Engineer: The target is a DUF1659 domain-containing protein from Clostridium.

Target sequence: MAVNTTLTGNAMILKFKVGVDKEGKDVFKTQRFSKVKSTATDENIFAVGNALGALVDAMNFEVLKESDYQIISQ

Starting minibinder: SKEIREVAAQFRIIAKNWDYFSPDQISDFFKENADLPRGAVADELIKVLKANPSIVKKIGANEDFDIEADGVPPRSVEDAVAFAYSKAGISPD

In silico complex, binder last:
């Protein structure tokens, strides 16, 4: 019995610091851009994410890639 | 306003990089900004699509486009905006 994984989707997530809470811990906000095509390379995603990040004017800006997979038995 | 200008700037960046996104990305912007004035968001989307007319053609050519569910492929900027509102489940009024 063989088990395979298949990429089913990619999303780009922008994560940035928006402040601190009452206990002094960093508070982050995310903005999710779903439906990123699998043909987009990590370099492509990074460039787009940084262009969008420039609009936010925030600290500790990060570009994340979220990938979803289906696990099936063949 | 400030929020509308930021949304418009995001549309412009996504439109310039459209090859990395599915056509549904436009409707997601309407969903994410449903609390903003719909006419103002639509006006900004129209401006972006006019500056990037190849996107209109790509909506109907996308493999996810389903004529039974989505109707006739959009051929104009105005049709593309109507498509995006319909896909998001939001009245254009």
């Amino acid at each position: 019995m063989a088990v395979n994984t298949t990429l089913t989707g990619n999303a780009m997530i922008l994560k940035f610091k928006v402040g601190v809470d009452k206990e002094g811990k960093d508070v982050f906000k995310t903005q999710r851009f779903s439906k990123v095509k699998s043909t987009a390379t990590d370099e492509n995603i990074f460039a787009v994410g940084n262009a969008l990040g420039a609009l936010v004017d925030a600290m500790n800006f990060e570009v994340l890639k979220e990938s979803d997979y289906q696990i099936i038995s063949q | 306003s400030k929020e509308i200008r930021e949304v418009a700037a995001q549309f412009r960046i996504i439109a310039k990089n459209w090859d990395y996104f599915s056509p549904d990305q436009i409707s997601d912007f309407f969903k994410e900004n449903a609390d903003l004035p719909r006419g103002a968001v639509a006006d900004e989307l129209i401006k972006v699509l006019k500056a990037n007319p190849s996107i209109v053609k790509k909506i109907g050519a996308n493999e996810d486009f389903d004529i039974e569910a989505d109707g006739v492929p959009p051929r104009s900027v105005e049709d593309a905006v109507a498509f995006a509102y319909s896909k998001a489940g939001i009245s254009p009024d």

Analyst: The structures and binding outcomes here are all predictions, with no measured affinities behind them.

Engineer: What happens with Y20R in the binder's first helix and D28M in its second?

Analyst: The calculation strongly disfavors this mutant. In the parent, Tyr20 lies against target Ala40 and Val48 and hydrogen-bonds to Asn44, while Asp28 hydrogen-bonds to target Ser34. The mutant has no reliable placement, so its contacts cannot tell us why.

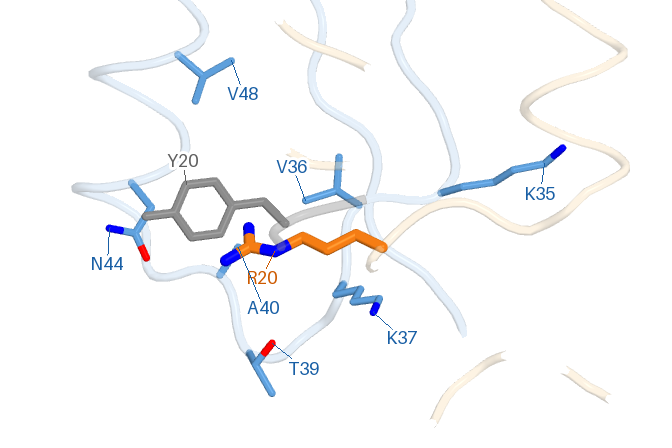
Y20R overlaid on the parent's pose near target Ala40, Asn44 and Val48, with the old side chain gray, the new orange and target residues blue. These views use one predicted model apiece and draw its polar contacts as dashes; a bond that most other predictions lack is treated as absent in the text.

Engineer: And Q10M and Y20L in the first helix, with D24W in the second?

Analyst: The modelled interface is about level, so the parent stays. Met10 keeps target Leu52 and Leu55 but loses the hydrogen bond to Gln31. Leu20 keeps its backbone bond to target Lys37, giving up Val48 and the Asn44 hydrogen bond. Trp24 touches target Lys35 without the former salt bridge. Together, these polar contacts seem dispensable.

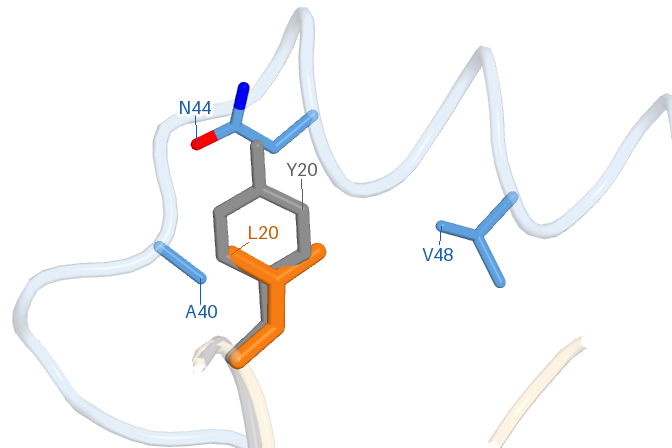
Y20L beside target Ala40, Asn44 and Val48.

Engineer: What about N17I, F21W and D24Y, in and around the loop between those helices?

Analyst: The modelled interface deteriorates sharply, leaving no trustworthy pose. The parent's Asn17 and Phe21 both rest on target Val48, and Asp24 pairs with target Lys35. Tryptophan might crowd that spot, but no change is isolated.

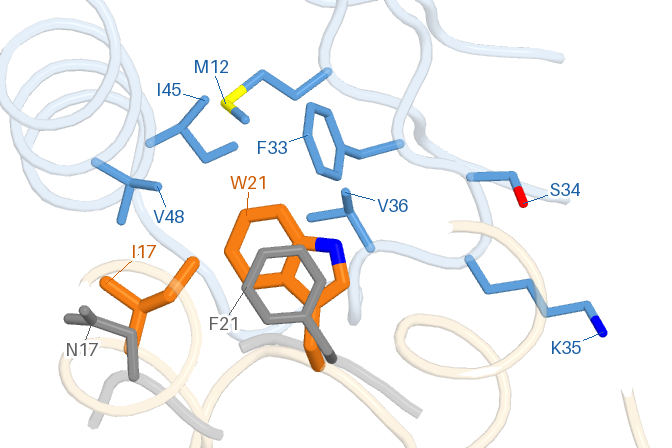
F21W and N17I near target Phe33, Val36 and Val48.

Engineer: Suppose we make F21L and D24F?

Analyst: That is disfavored, again without a dependable pose. It removes the ring lying on target Val36 and Val48 and the charge pairing with target Lys35; either could matter.

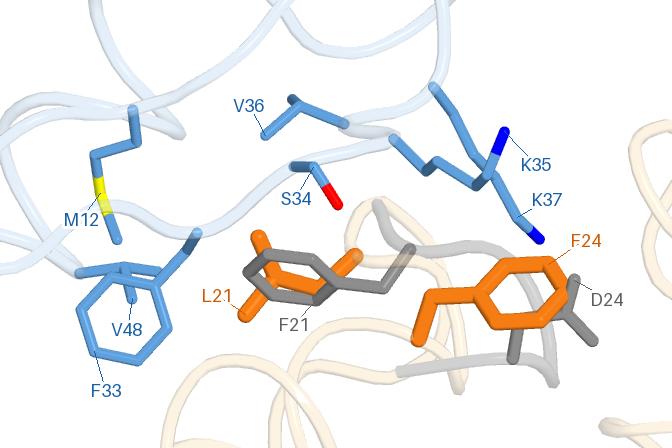
F21L and D24F near target Lys35, Val36 and Val48.

Engineer: How does S22D in that loop fare with D28F?

Analyst: It is strongly favored and becomes the parent. Ser22 had a backbone bond to target Lys35; Asp22 offers that lysine an opposite charge and forms a salt bridge. Phe28 loses the Ser34 bond and only grazes target Gln31. The binder also shifts, bringing its Gln10 onto target Ala51 and Ala54 and its Ile13 onto Ala47. The gain may come from this overall reseating.

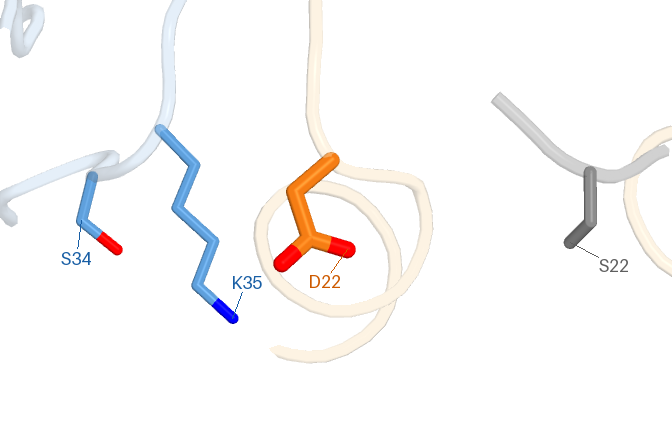
S22D by target Ser34 and Lys35, with the old binder overlaid on the new pose.

Engineer: From there, what do N17L, Y20H and the second-helix change Q25L do?

Analyst: The calculation strongly disfavors them and finds no convincing pose. The parent's Asn17 and Tyr20 hydrogen-bond to target Asn44, and Gln25 to target Ser34. Leucine side chains cannot make such bonds, which may contribute.

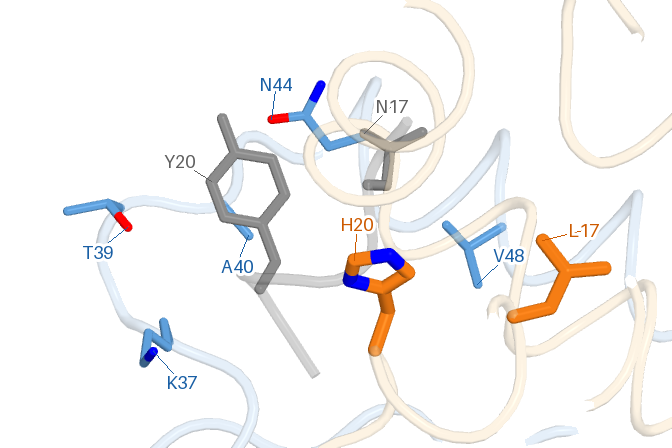
Y20H and N17L overlaid on the parent's pose near target Lys37, Asn44 and Val48.

Engineer: What comes of Q10F with F21V?

Analyst: The modelled interface deteriorates greatly. Phe10 still meets the target's helix, trading Ala54 for Leu52. Phe21 had reached target Met12, Val36, Ile45 and Val48, but Val21 touches only Val48, and the binder's Asp22 loses its salt bridge. Valine probably underfills this hydrophobic pocket.

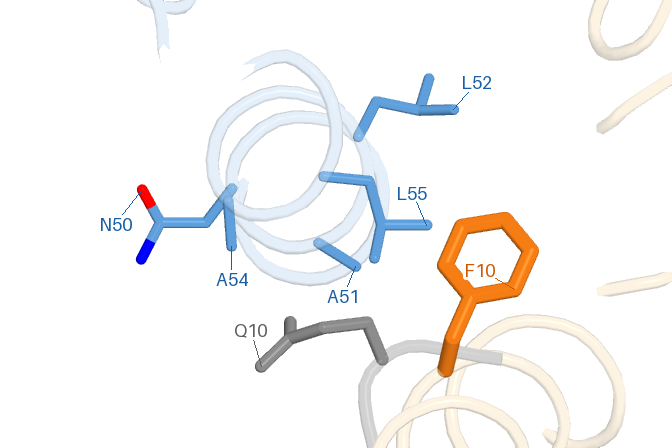
Q10F against target Ala51, Leu52 and Leu55.

Engineer: And Q10V with F21L?

Analyst: The prediction hardly moves, and the parent stays. Val10 keeps target Ala51, Ala54 and Leu55. Leu21 misses target Ile45 but retains Met12, Val36 and Val48, so leucine seems long enough here. The earlier F21L setback may reflect its partner change or the different parent.

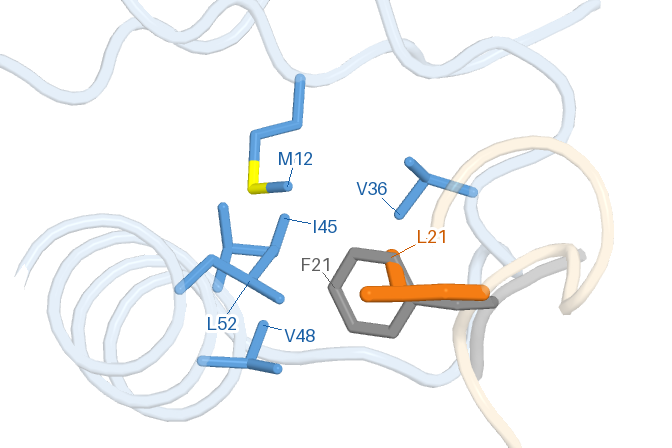
F21L among target Met12, Val36, Ile45 and Val48.

Engineer: What about Y20E with F30G in the second helix?

Analyst: This pair is heavily disfavored. Glu20 keeps the hydrogen bonds to target Lys37 and Asn44 but covers less surface. Gly30 abandons Phe30's contacts with target Leu52, Leu55 and Val56. Glycine likely leaves a hydrophobic gap and may loosen the helix.

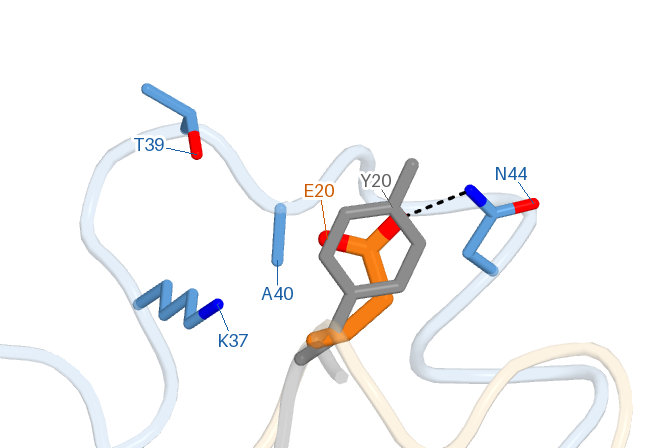
Y20E near target Lys37, Thr39, Ala40 and Asn44.

Engineer: How do the loop changes F21I and D22W compare?

Analyst: The modelled interface deteriorates markedly. Like valine, Ile21 reaches only target Val48, suggesting that branching near the backbone suits this pocket poorly. Trp22 merely brushes target Lys35, with no salt bridge. The pose shifts, and the binder's Gln25 loses its bonds to target Ser34.

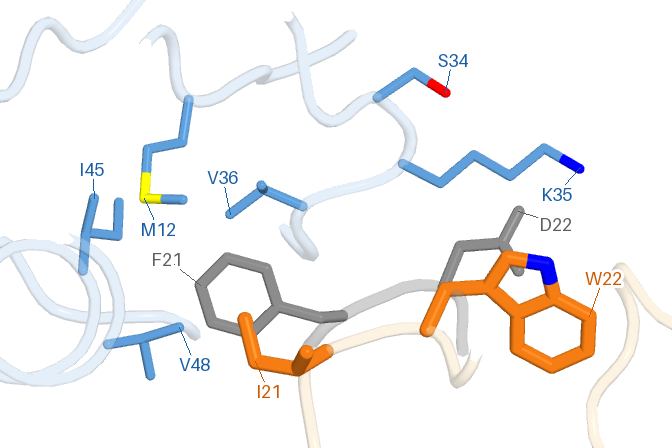
F21I and D22W near target Lys35, Val36 and Val48.

Engineer: Now I14F in the first helix, F29R in the second and L36T in the following loop?

Analyst: They are strongly disfavored. Phe29 had nestled among target Leu14, Phe16, Gln31, Phe33, Leu52 and Val56; Arg29 just skims Gln31. Phe14 meets target Val48 instead of Ala51, Leu52 and Leu55, and Thr36 nearly loses target Val56. Replacing a ring with a charge in such a greasy site is a plausible cause.

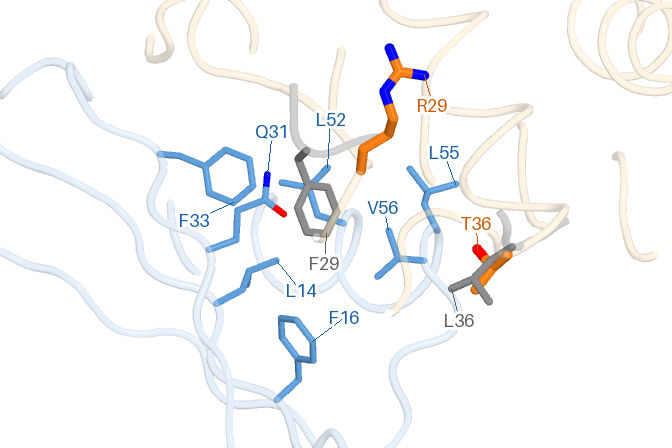
F29R and L36T near target Phe16, Gln31, Phe33 and Val56.

Engineer: What of Q25E, with D35K in that loop and D43Y in the third helix?

Analyst: The modelled interface improves, making this the parent. Glu25 keeps Gln25's contacts with target Phe33 and Ser34 and adds a hydrogen bond to the backbone of target Lys35. The binder's new Lys35 bonds to the backbone of target Asp57, where Asp35 had no steady contact, and binder Arg38 gains a salt bridge to Asp57. Position 43 has no lasting contact either way. Better charge matching may help, though the credit cannot be divided.

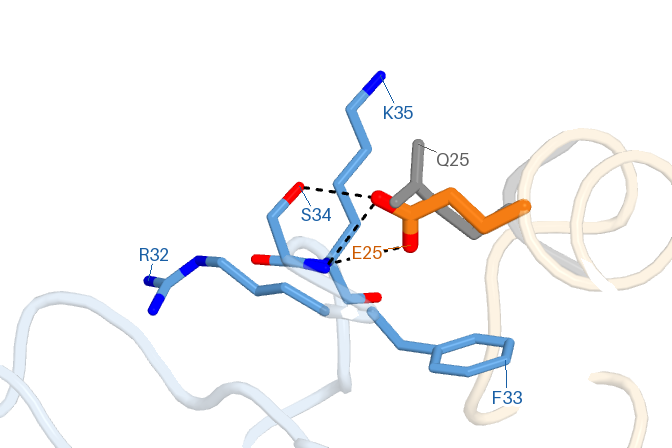
Q25E beside target Phe33, Ser34 and Lys35.

Engineer: And D22N with K35R in the binder's loops?

Analyst: The calculation is essentially indifferent, so neither is kept. Asn22 loses the salt bridge to target Lys35, and Arg35 the bond to target Asp57. Neither contact appears essential in this parent.

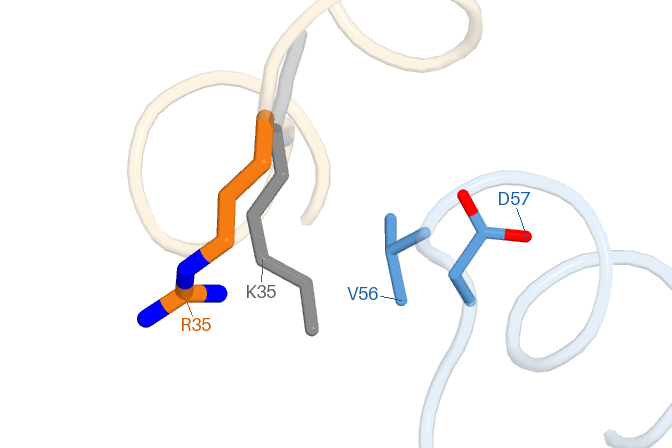
K35R near target Val56 and Asp57.

Engineer: What follows from Q10T, F29L and the third-helix change R38E?

Analyst: The modelled interface deteriorates. Thr10 loses target Ala54, and Leu29 retains the ring's contacts except target Leu14. Arg38 had touched target Leu55 and bonded to Ala54's backbone and to Asp57; Glu38 instead puts a negative charge beside that aspartate. Repulsion may add to the thinner packing.

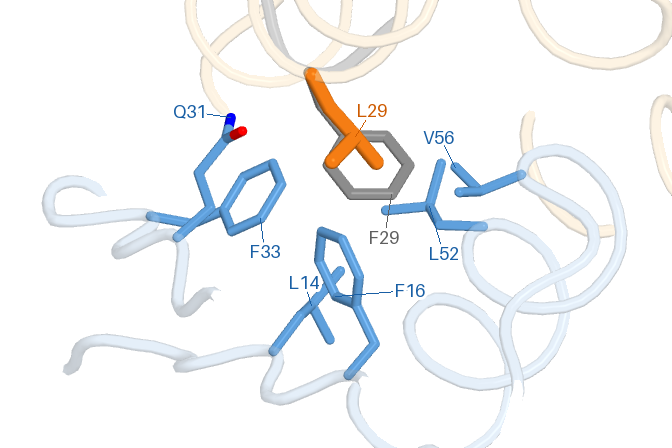
F29L among target Leu14, Phe16, Phe33 and Leu52.

Engineer: How about I14M, E25K and F29H?

Analyst: This mutant is disfavored. Met14 keeps target Leu52 but loses Ala51, and Lys25 loses the hydrogen bonds to target Ser34 and Lys35. His29 makes only a backbone bond to target Gln31, suggesting that a polar ring cannot replace phenylalanine's hydrophobic packing.

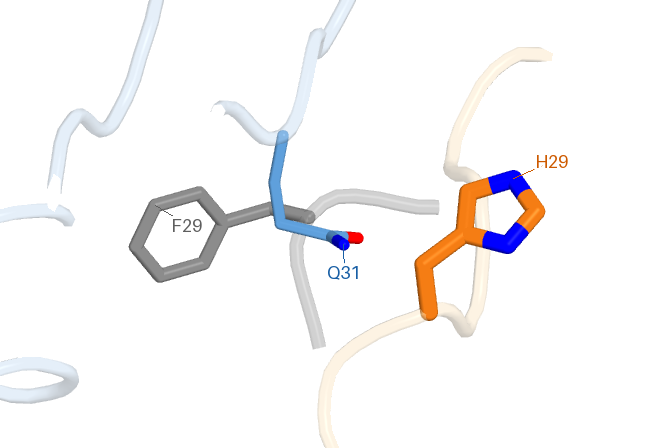
F29H by target Gln31, with the old binder overlaid on the new pose.

Engineer: And F11L in the first helix, with F21M and E25T?

Analyst: The modelled interface holds steady, and the parent stays. Leu11 still touches target Leu55. Met21 keeps target Val36 and Val48, exchanging Met12 and Ile45 for Phe33, so a flexible hydrophobe seems acceptable. Thr25 retains only target Phe33, implying that Glu25's hydrogen bonds can be spared.

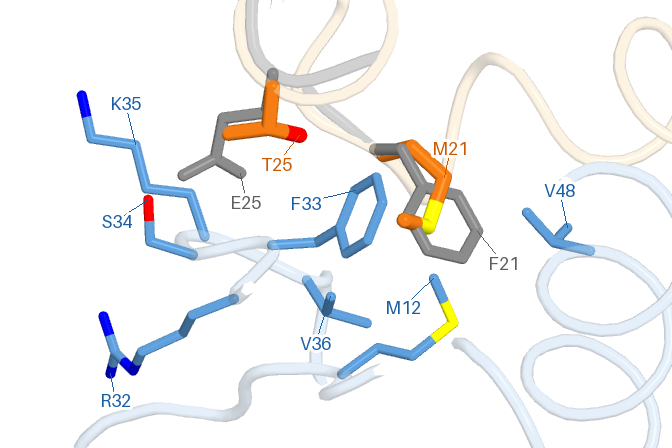
F21M and E25T near target Phe33, Val36 and Val48.

Engineer: What do Q10E, F11Y and E25Q give?

Analyst: They are neither favored nor disfavored, and are not carried forward. Glu10 keeps glutamine's contacts, while Tyr11 draws back from target Leu55. Gln25 still bonds to target Ser34 but leaves Lys35. A negative charge at binder position 25 therefore looks optional.

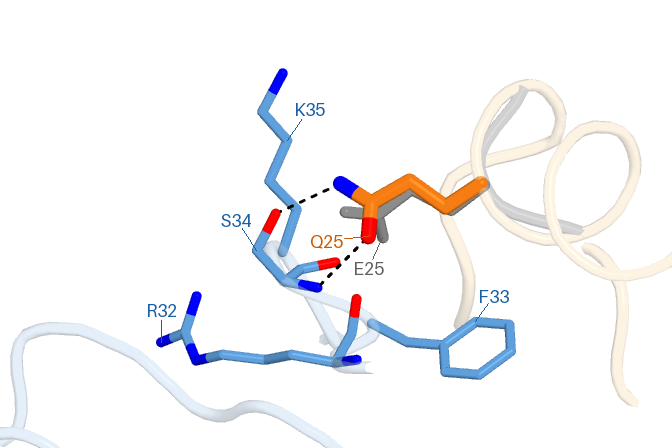
E25Q beside target Phe33, Ser34 and Lys35.

Engineer: What about Q10L, E32D in the second helix and A51E in the third?

Analyst: The prediction is much the same, so the parent stands. Leu10 covers the same target residues as glutamine, and the shorter Asp32 preserves the salt bridge to target Lys29. Binder position 51 has no steady contact before or after. Binder Arg38 loses its salt bridge to target Asp57 at little apparent cost.

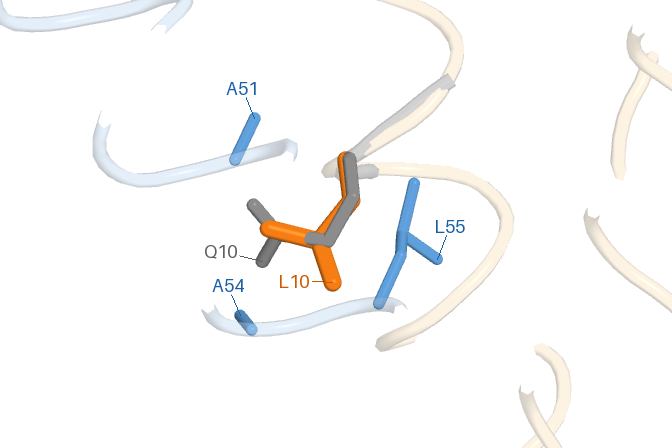
Q10L against target Ala51, Ala54 and Leu55.

Engineer: Which design comes out best overall?

Analyst: The one carrying S22D, D28F, Q25E, D35K and D43Y. The calculation strongly favors it over the start and models its interface with confidence.

Final sequence: SKEIREVAAQFRIIAKNWDYFDPDEISFFFKENAKLPRGAVAYELIKVLKANPSIVKKIGANEDFDIEADGVPPRSVEDAVAFAYSKAGISPD

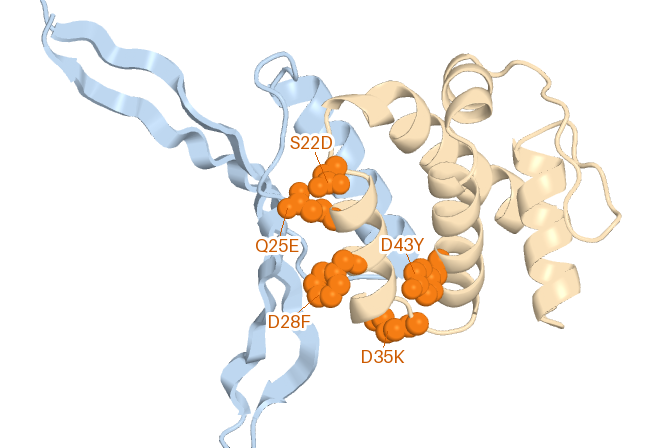
The final complex, with the target pale blue, the binder pale orange and side chains that differ from the start as orange spheres.

Engineer: So what does this target want from a binder?

Analyst: The predictions favor hydrophobic coverage of the target's helix and neighboring strands, though grouped changes make each position's role an inference. Binder Phe29 sits among target Leu14, Phe16, Phe33 and Leu52, and Phe30 covers Leu52, Leu55 and Val56. Ile13 and Ile14 line the target's helix. Position 21 suits phenylalanine, leucine or methionine against target Val36 and Val48. Position 20, whose backbone bonds to target Lys37, accepts tyrosine or leucine, with Asn17 nearby bonding to target Asn44. Position 10 tolerates varied side chains.

At the edges, the favored design has acidic residues near target Lys35 and Lys29 and basic ones near Asp57, although several of these contacts can be lost with little predicted effect. The calculations argue against charged or polar replacements at binder positions 20 and 29, valine, isoleucine or tryptophan at 21, shrinking Phe29 or Phe30, and an acid at 38 facing target Asp57.